# Designing a minibinder against the RNA polymerase subunit RPABC3

The site on RPABC3, a subunit shared by eukaryotic RNA polymerases I, II and III, mixes hydrophobic side chains with charged ones and exposed backbone. A binder must cover the greasy parts while compensating any polar group it takes away from water.

Target sequence: MAGVLFEDIFNVKDMDPEGKKFDRVSRLHCESESFKMDLILDINSWLYPMELGDKFRLVLATTLREDGCPDSGEYNPMEHEGTRADSFEYVMYGKIYRIEGDEAHNEASRLSAYVSFGGLLMRLQGDANNLHGFEVDQHMYLLMKRLAF

Starting binder, 92 residues: LEVDFVVEVTDEDGNEEEIDVEVEDGMLVENVLFLLFTFTKKSGEEYFAMGEIDLDDDLNVLDKEARALDEDNPFKDSDLEMKIKDVDVEEN

Predicted complex (target, then binder):
């Protein structure tokens, strides 16, 4: 909750629909379960293989600290020193470089947020209400954990 | 880590240009360097591009690929063909 910009469970609906761009990168086309978000996400598939139909939990956060505080090595005698990354399998750090509005005929405006994680790209698209706090030049962590059933 | 290179860009008509690039972002993962960079053609058109450079443990280039991105949709490739040339990778 604290320090979390967005969190949902996504389903991989398509992979590399236009063919692979680079051998070690897979481009996932995903839909969220809760918030009707569309996601296009590049991942290092050598490190973190994914398949069609996989589900995963995605967290976008401003800090790895579970209390949501900035990474200031502050006094912390009683809480936990672990980070939220401990619960996830794949982590990237990146920056929002573009946000576009998409004025629609229907009542809610949609936004598209574009993020670069060291050159791996992401687009998160959906209702603007779900993209509170997204601003150009904001840095974030992407945290991913595949859900096994 | 510092990386310099140029790109040879070929349009659909076969016109070729060699262009110095500006590296915007990068990530080294298990000897693979992923890059986001920009270049400007002589026409004045500016492009974003993605690159993948495979390195050995001594930072010698084993393989390289790049693709120019569409200006309006970065998840769509432009019609330009690209080759990475003259790669120089140094530790800092």
């Amino acid at each position: 909750m604290a320090g979390v910009l967005f969190e949902d469970i996504f389903n991989v609906k398509d992979m590399d629909p236009e063919g692979k761009k680079f051998d070690r990168v897979s481009r996932l086309h995903c839909e969220s379960e809760s918030f009707k978000m569309d996601l296009i996400l590049d991942i290092n598939s050598w490190l973190y293989p994914m398949e069609l139909g996989d589900k995963f939990r995605l967290v976008l956060a401003t800090t790895l600290r579970e209390d949501g505080c900035p990474d200031s090595g502050e006094y912390n005698p009683m809480e936990h020193e672990g980070t939220r990354a401990d619960s996830f399998e794949y982590v990237m750090y990146g920056k929002i470089y573009r946000i576009e509005g998409d004025e629609a005929h229907n009542e809610a405006s949609r936004l598209s947020a574009y993020v670069s994680f060291g050159g791996l790209l992401m687009r998160l698209q959906g209702d603007a209400n779900n993209l509170h706090g997204f601003e150009v030049d904001q840095h974030m962590y992407l945290l991913m954990k595949r859900l096994a059933f | 880590l510092e990386v310099d290179f140029v790109v040879e860009v070929t349009d659909e008509d076969g016109n070729e240009e060699e262009i110095d690039v500006e590296v915007e972002d990068g990530m080294l993962v298990e000897n693979v360097l992923f890059l986001l960079f920009t270049f400007t053609k002589k026409s004045g058109e500016e492009y974003f591009a993605m690159g993948e450079i495979d390195l050995d443990d001594d930072l010698n280039v084993l393989d390289k690929e790049a693709r120019a991105l569409d200006e309006d949709n970065p998840f769509k490739d432009s019609d330009l063909e690209m080759k990475i040339k003259d790669v120089d990778v140094e530790e800092n």

All structures and binding outcomes here are computed, not measured. Each mutant is compared with the parent sequence, the best design up to that point, and all mutations are in the binder.

## 1. p.Phe34Tyr

Binder Phe34 is a strand residue lying against target Val25 and Leu120. Adding a hydroxyl is predicted to be tolerated, with no real gain, so the parent sequence stays. Tyrosine keeps both contacts, suggesting that the ring is what matters.

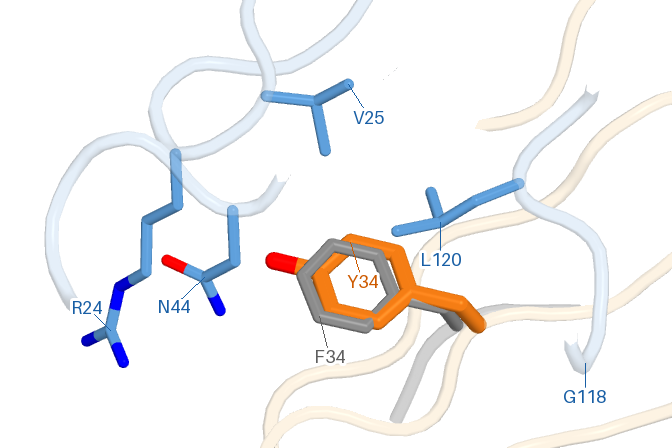
p.Phe34Tyr near target Val25 and Leu120, with the old side chain gray, the new one orange and target residues blue. The close-ups each come from a single predicted structure, whose polar contacts are dashed; only those that persist from model to model count as bonds in the text.

## 2. p.Leu69Tyr

Leu69, in a binder loop, only grazes target Leu121. With tyrosine, the modelled interaction is essentially unchanged, and the mutation is not kept. The ring rests on Leu121, but binder Met50 shifts from that residue to target Leu120, and binder Arg67 loses its hydrogen bond to the target Lys21 backbone. Gains and losses may cancel.

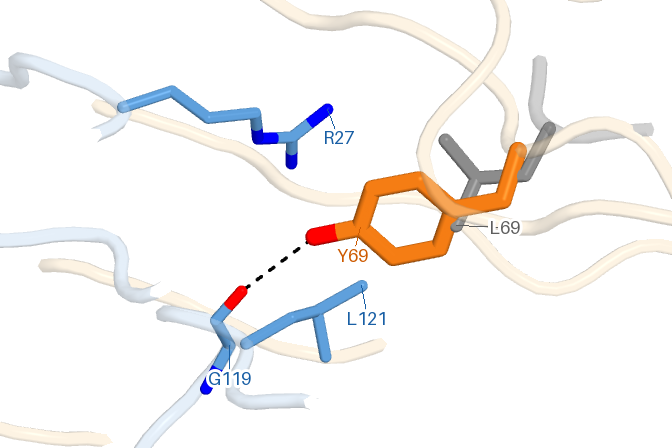
p.Leu69Tyr with target Arg27, Gly119 and Leu121.

## 3. p.Met50Gln

From its strand, binder Met50 contacts target Phe22 and Leu121. Glutamine makes the modelled interaction much stronger, and this mutant becomes the parent sequence.

Gln50 keeps both contacts and adds hydrogen bonds to target Asp42 and the Gly119 backbone. Its amide probably satisfies polar groups that methionine cannot. Binder Leu69 also settles against target Leu121. The gain comes even though binder Arg67 loses its Lys21 hydrogen bond and sits near the like-charged target Arg27.

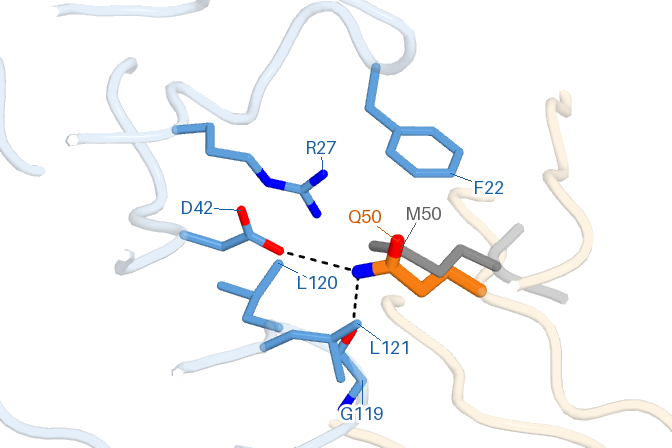
p.Met50Gln with target Phe22, Asp42, Gly119 and Leu121.

## 4. p.Gln50Trp and p.Asp77Lys

Binder Gln50 bonds to target Asp42 and Gly119, while loop residue Asp77 has no stable target contact in this parent sequence. The pair is predicted to be severely damaging and is discarded. No reliable bound arrangement emerges. Tryptophan may be too bulky for the glutamine's place, but the charge reversal could also contribute.

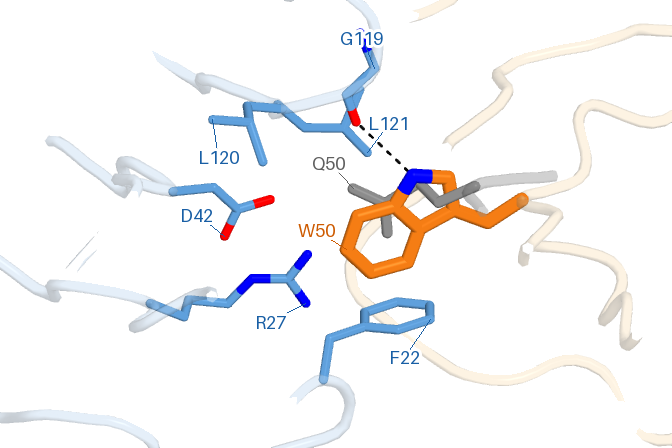
p.Gln50Trp with target Phe22, Arg27, Asp42 and Leu121.

## 5. p.Gln50Glu and p.Ala66Leu

Here the amide facing target Asp42 becomes a carboxylate, and binder Ala66, a strand residue brushing target Lys21 and Phe22, grows larger. The modelled interaction gets far weaker, so neither mutation is kept. Again the binder's placement is uncertain. Charged glutamate cannot donate hydrogen bonds and would likely repel Asp42, though Leu66 may share the blame.

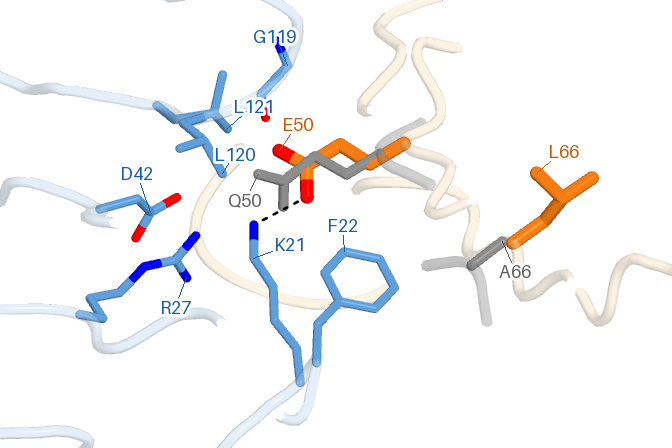
p.Gln50Glu and p.Ala66Leu with target Lys21, Phe22 and Asp42.

## 6. p.Phe34Tyr

This mutation returns in the Gln50 background, where binder Phe34 touches target Arg24, Val25 and Leu120. It is predicted to be tolerated without benefit, leaving the parent sequence in place. Tyr34 trades Arg24 for target Phe22, which binder Arg67 stops touching, an apparently even exchange.

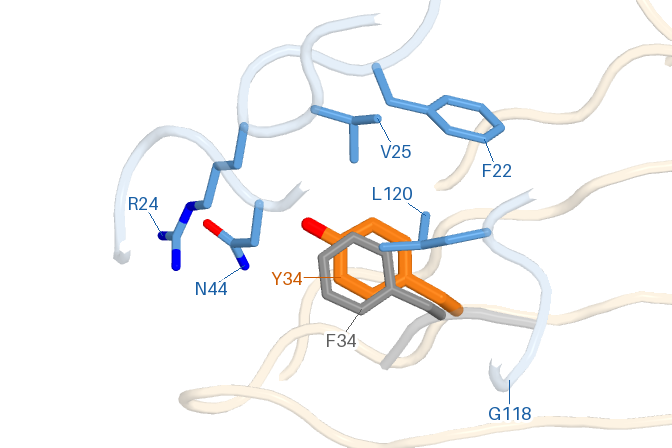
p.Phe34Tyr with target Phe22, Arg24, Val25 and Leu120.

## 7. p.Leu36Gln

Binder Leu36, on the same strand as Phe34, lightly touches target Ser116 and Gly119. Glutamine here is predicted to be highly damaging and is dropped. It does form a hydrogen bond to Ser116, but one bond may not repay the cost of replacing a hydrophobic side chain with an amide.

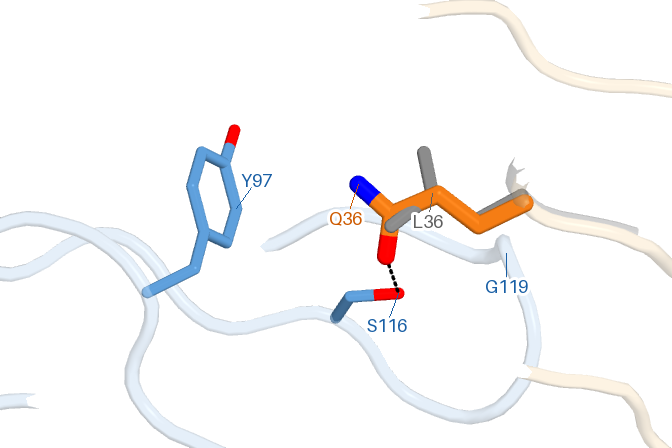
p.Leu36Gln with target Tyr97, Ser116 and Gly119.

## 8. p.Leu36Gly

The same leucine, at the edge of target Ser116 and Gly119, now loses its side chain. The modelled interaction gets weaker, and leucine stays. Gly36 hardly meets target Gly118 and Gly119, while binder Met27 and Phe34 lose contact with target Gly118 and Arg24, respectively. Hydrophobic bulk here may steady the strand and its neighbours.

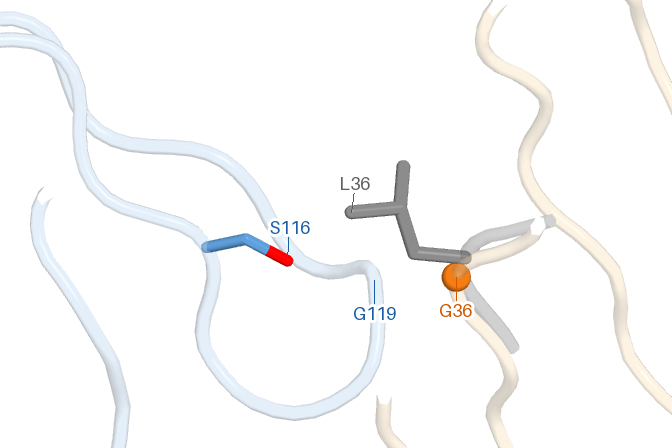
p.Leu36Gly with target Ser116 and Gly119.

## 9. p.Phe75Trp

Phe75 extends from a binder loop to nestle among target Arg27, Ile40, Tyr114, Leu121, Met122 and Arg123. Tryptophan greatly weakens the modelled interaction and is rejected. It touches the same residues, but the binder Asp72 backbone loses its hydrogen bond to target Arg98, and binder Phe34 leaves target Arg24. The larger ring probably fits only by displacing the binder.

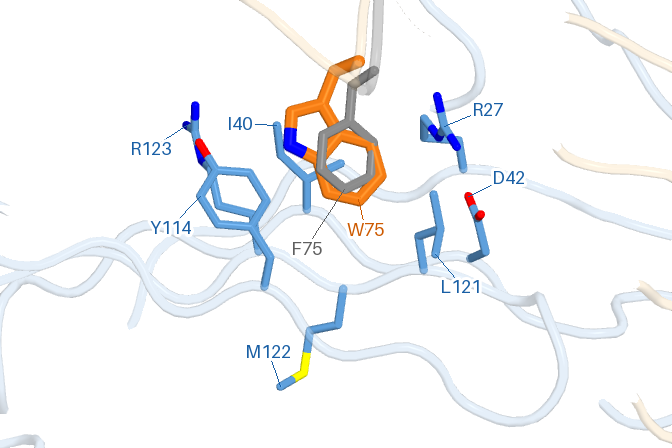
p.Phe75Trp with target Arg27, Ile40, Tyr114, Leu121, Met122 and Arg123.

## 10. p.Phe75Tyr

Binder Phe75 now gains just a hydroxyl within that same target pocket. This is predicted to be very damaging, so phenylalanine remains.

Tyr75 adds hydrogen bonds to the target Met122 and Arg123 backbone. However, the backbone of binder Glu71 and Asp72 releases target Arg98, and binder Leu69 leaves target Leu121. As with tryptophan, accommodating extra atoms seems to pull the loop out of position.

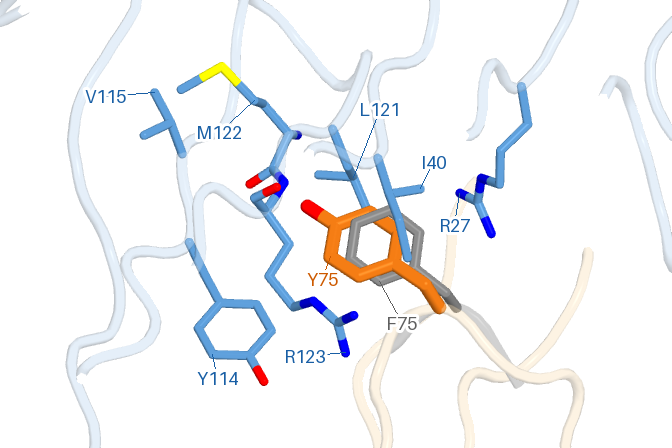
p.Phe75Tyr with target Tyr114, Leu121, Met122 and Arg123.

## 11. p.Pro74Lys

In the same binder loop, Pro74 lies against target Tyr114. With lysine the modelled interaction gets weaker, and the mutant is set aside. Lys74 gives up Tyr114 and brings a positive charge near target Arg98, whose hydrogen bonds to the loop disappear. Repulsion and the loss of proline's rigidity are both plausible causes.

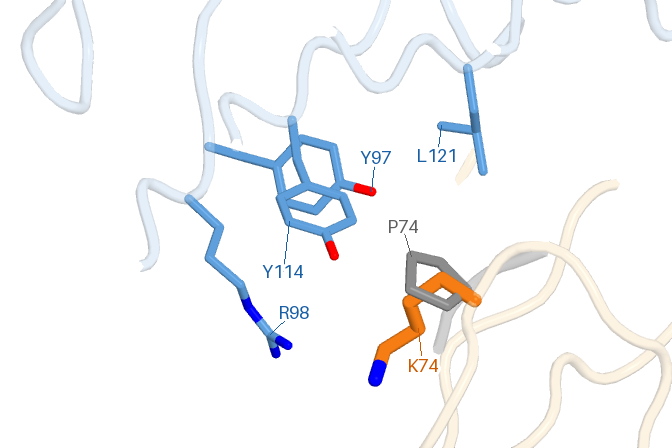
p.Pro74Lys with target Arg98 and Tyr114.

## 12. p.Asp25Gln and p.Phe34His

Binder strand residue Asp25 hydrogen bonds to target Ser116 and the Gly118 backbone, while binder Phe34 covers target Arg24, Val25 and Leu120. Together the mutations are predicted to be damaging and are not retained.

Gln25 preserves both bonds. His34 bonds to target Asn44 and keeps Leu120, but leaves Arg24 and Val25. Reduced hydrophobic coverage may explain the result, although neither mutation is tested alone.

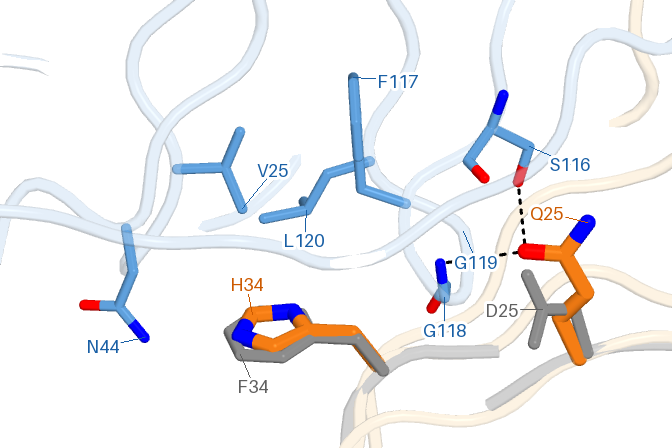
p.Asp25Gln and p.Phe34His with target Val25, Asn44, Ser116, Gly118 and Leu120.

## 13. p.Ala66Gly

Binder Ala66 makes only glancing contact with target Lys21 and Phe22. Removing its methyl group leaves the modelled interaction much weaker, so alanine stays. Gly66 has no lasting target contact, and the following binder loop loses its hold on target Leu121 and Arg98. A new salt bridge from binder Glu30 to target Arg24 does not compensate. Glycine may loosen the strand that positions the loop.

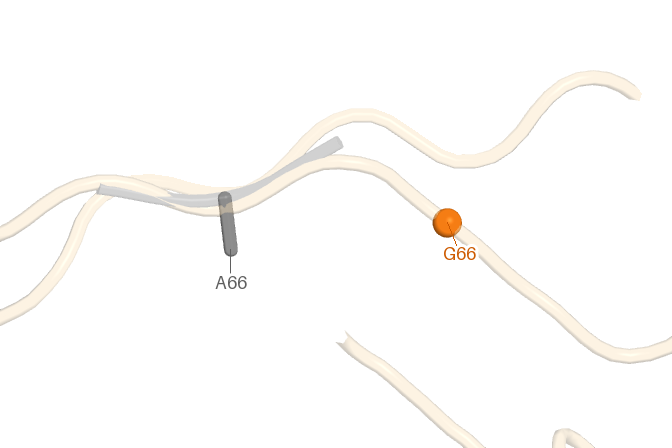
p.Ala66Gly, with the old binder superimposed on the new pose and no target residue close enough to draw.

## 14. p.Asp25Pro

Proline replaces the binder aspartate that bonds to target Ser116 and Gly118. The mutation is predicted to be strongly damaging and goes no further. Pro25 makes no consistent target contact, and the interface rearranges, with binder Leu35 now pairing its backbone with Gly118. Proline cannot supply the old bonds and probably distorts the strand.

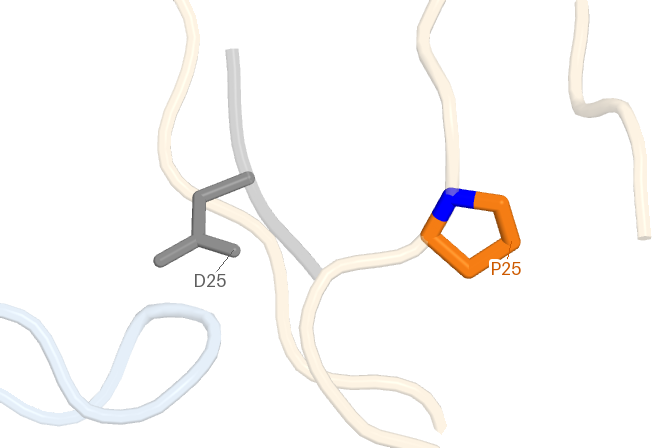
p.Asp25Pro, with the old binder overlaid on the new pose and no target residue within drawing range.

## 15. p.Met27Phe

Further along that strand, binder Met27 rests on target Phe117, Gly118 and Leu120. Phenylalanine makes the modelled interaction far weaker and is not kept. The ring touches the same residues, so its contacts do not explain the loss. Binder Phe34 leaves target Arg24 and binder Leu35 pairs with the Gly118 backbone, hinting that the rigid ring shifts the binder.

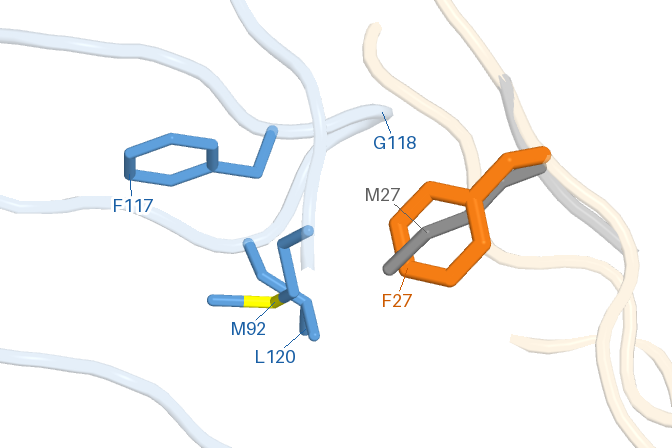
p.Met27Phe with target Phe117, Gly118 and Leu120.

## 16. p.Val29Tyr and p.Arg67Val

Both are binder strand positions: Val29 touches target Leu47, and Arg67 lies on target Lys21 and Phe22, near Arg27. The combination is predicted to be tolerated, with no clear change, and the parent sequence stands. The new residues keep those packing partners. Removing the like-charge pairing brings no evident net gain, perhaps because binder Leu69 loses target Leu121.

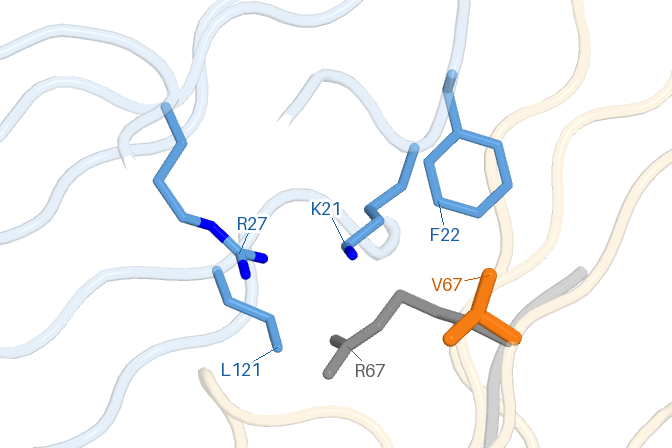
p.Arg67Val with target Lys21, Phe22, Arg27 and Leu121.

## 17. p.Met27Gln

Binder Met27, against target Phe117, Gly118 and Leu120, now becomes an amide of similar length. The modelled interaction gets stronger, making this mutant the parent sequence.

Gln27 hydrogen bonds to the Phe117 backbone and restores a backbone-to-backbone bond with Gly118 seen in the starting design. Binder Glu52 also gains a bond to the target Asp23 backbone. A flexible polar side chain seems to suit this exposed backbone better than methionine or phenylalanine.

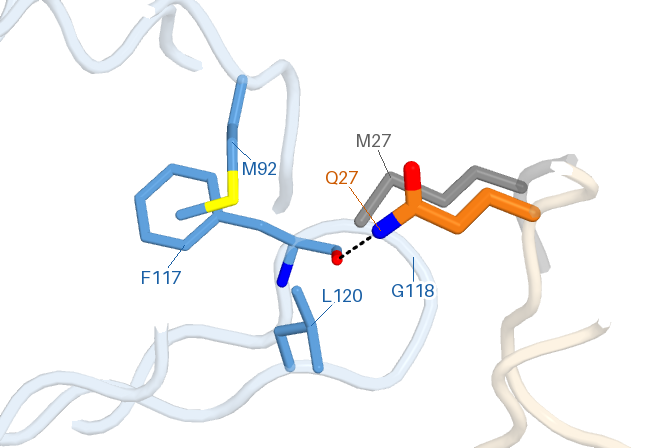
p.Met27Gln with target Phe117, Gly118 and Leu120.

## 18. p.Gly26His and p.Leu36Phe

On their strands, binder Gly26 skims target Gly118 and Gly119, and binder Leu36 grazes target Ser116, Gly119 and Leu121. The pair is predicted to be advantageous and is carried forward.

Phe36 sits against target Tyr97, Ser116 and Leu121, while His26 scarcely reaches Gly118. The binder Phe75 backbone gains a bond to target Arg27, although binder Asp25 loses its Ser116 bond and binder Val29 leaves target Leu47. Fuller hydrophobic packing at position 36 would fit the glutamine and glycine results, but the two mutations' contributions cannot be separated.

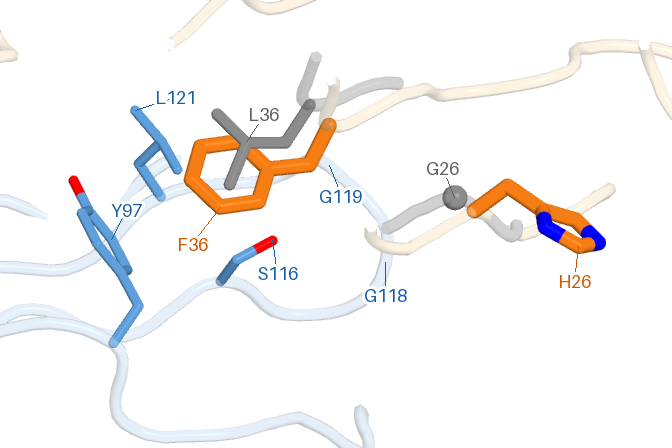
p.Leu36Phe and p.Gly26His with target Tyr97, Ser116, Gly118 and Leu121.

## What the predictions favor at this site

The best design carries p.Gly26His, p.Met27Gln, p.Leu36Phe and p.Met50Gln. Its interface is confidently modelled, and its predicted binding is far stronger than the starting design's.

Final sequence: LEVDFVVEVTDEDGNEEEIDVEVEDHQLVENVLFLFFTFTKKSGEEYFAQGEIDLDDDLNVLDKEARALDEDNPFKDSDLEMKIKDVDVEEN

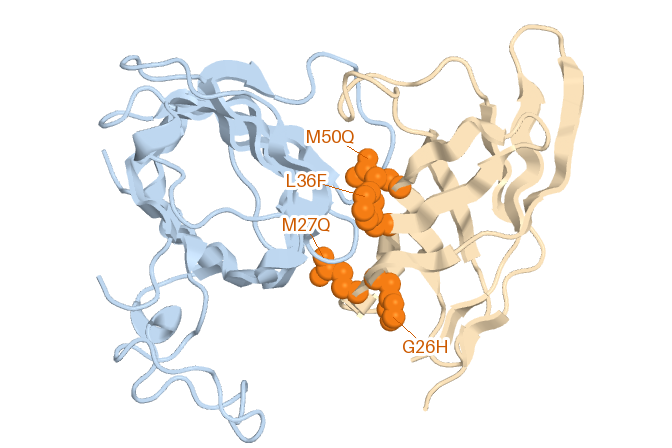
The final complex, with the target pale blue, the binder pale orange and side chains that differ from the start as orange spheres.

The predictions favor glutamine where the binder faces unsatisfied polar groups: at position 50, which finally bonds to target Arg27, Asp42 and Gly119, and at position 27, beside the target Phe117 and Gly118 backbone. Binder position 25 appears to need a polar partner for Gly118.

Aromatic rings suit the hydrophobic patches. The predictions favor phenylalanine at binder position 75, in the pocket by target Ile40 and Tyr114, and phenylalanine or tyrosine at 34, over target Val25 and Leu120. Position 36 appears to want hydrophobic bulk toward target Tyr97 and Leu121. Binder Pro74 and Ala66 are worth preserving, probably because they support the loop that meets target Arg98.

The models argue against larger rings at binder position 75, phenylalanine at 27, proline at 25, lysine at 74, glutamine at 36, and glycine at 36 or 66. Tryptophan and glutamate at 50 are suspect, though tested only in pairs. A new hydrogen bond appears to pay only when the surrounding fit survives.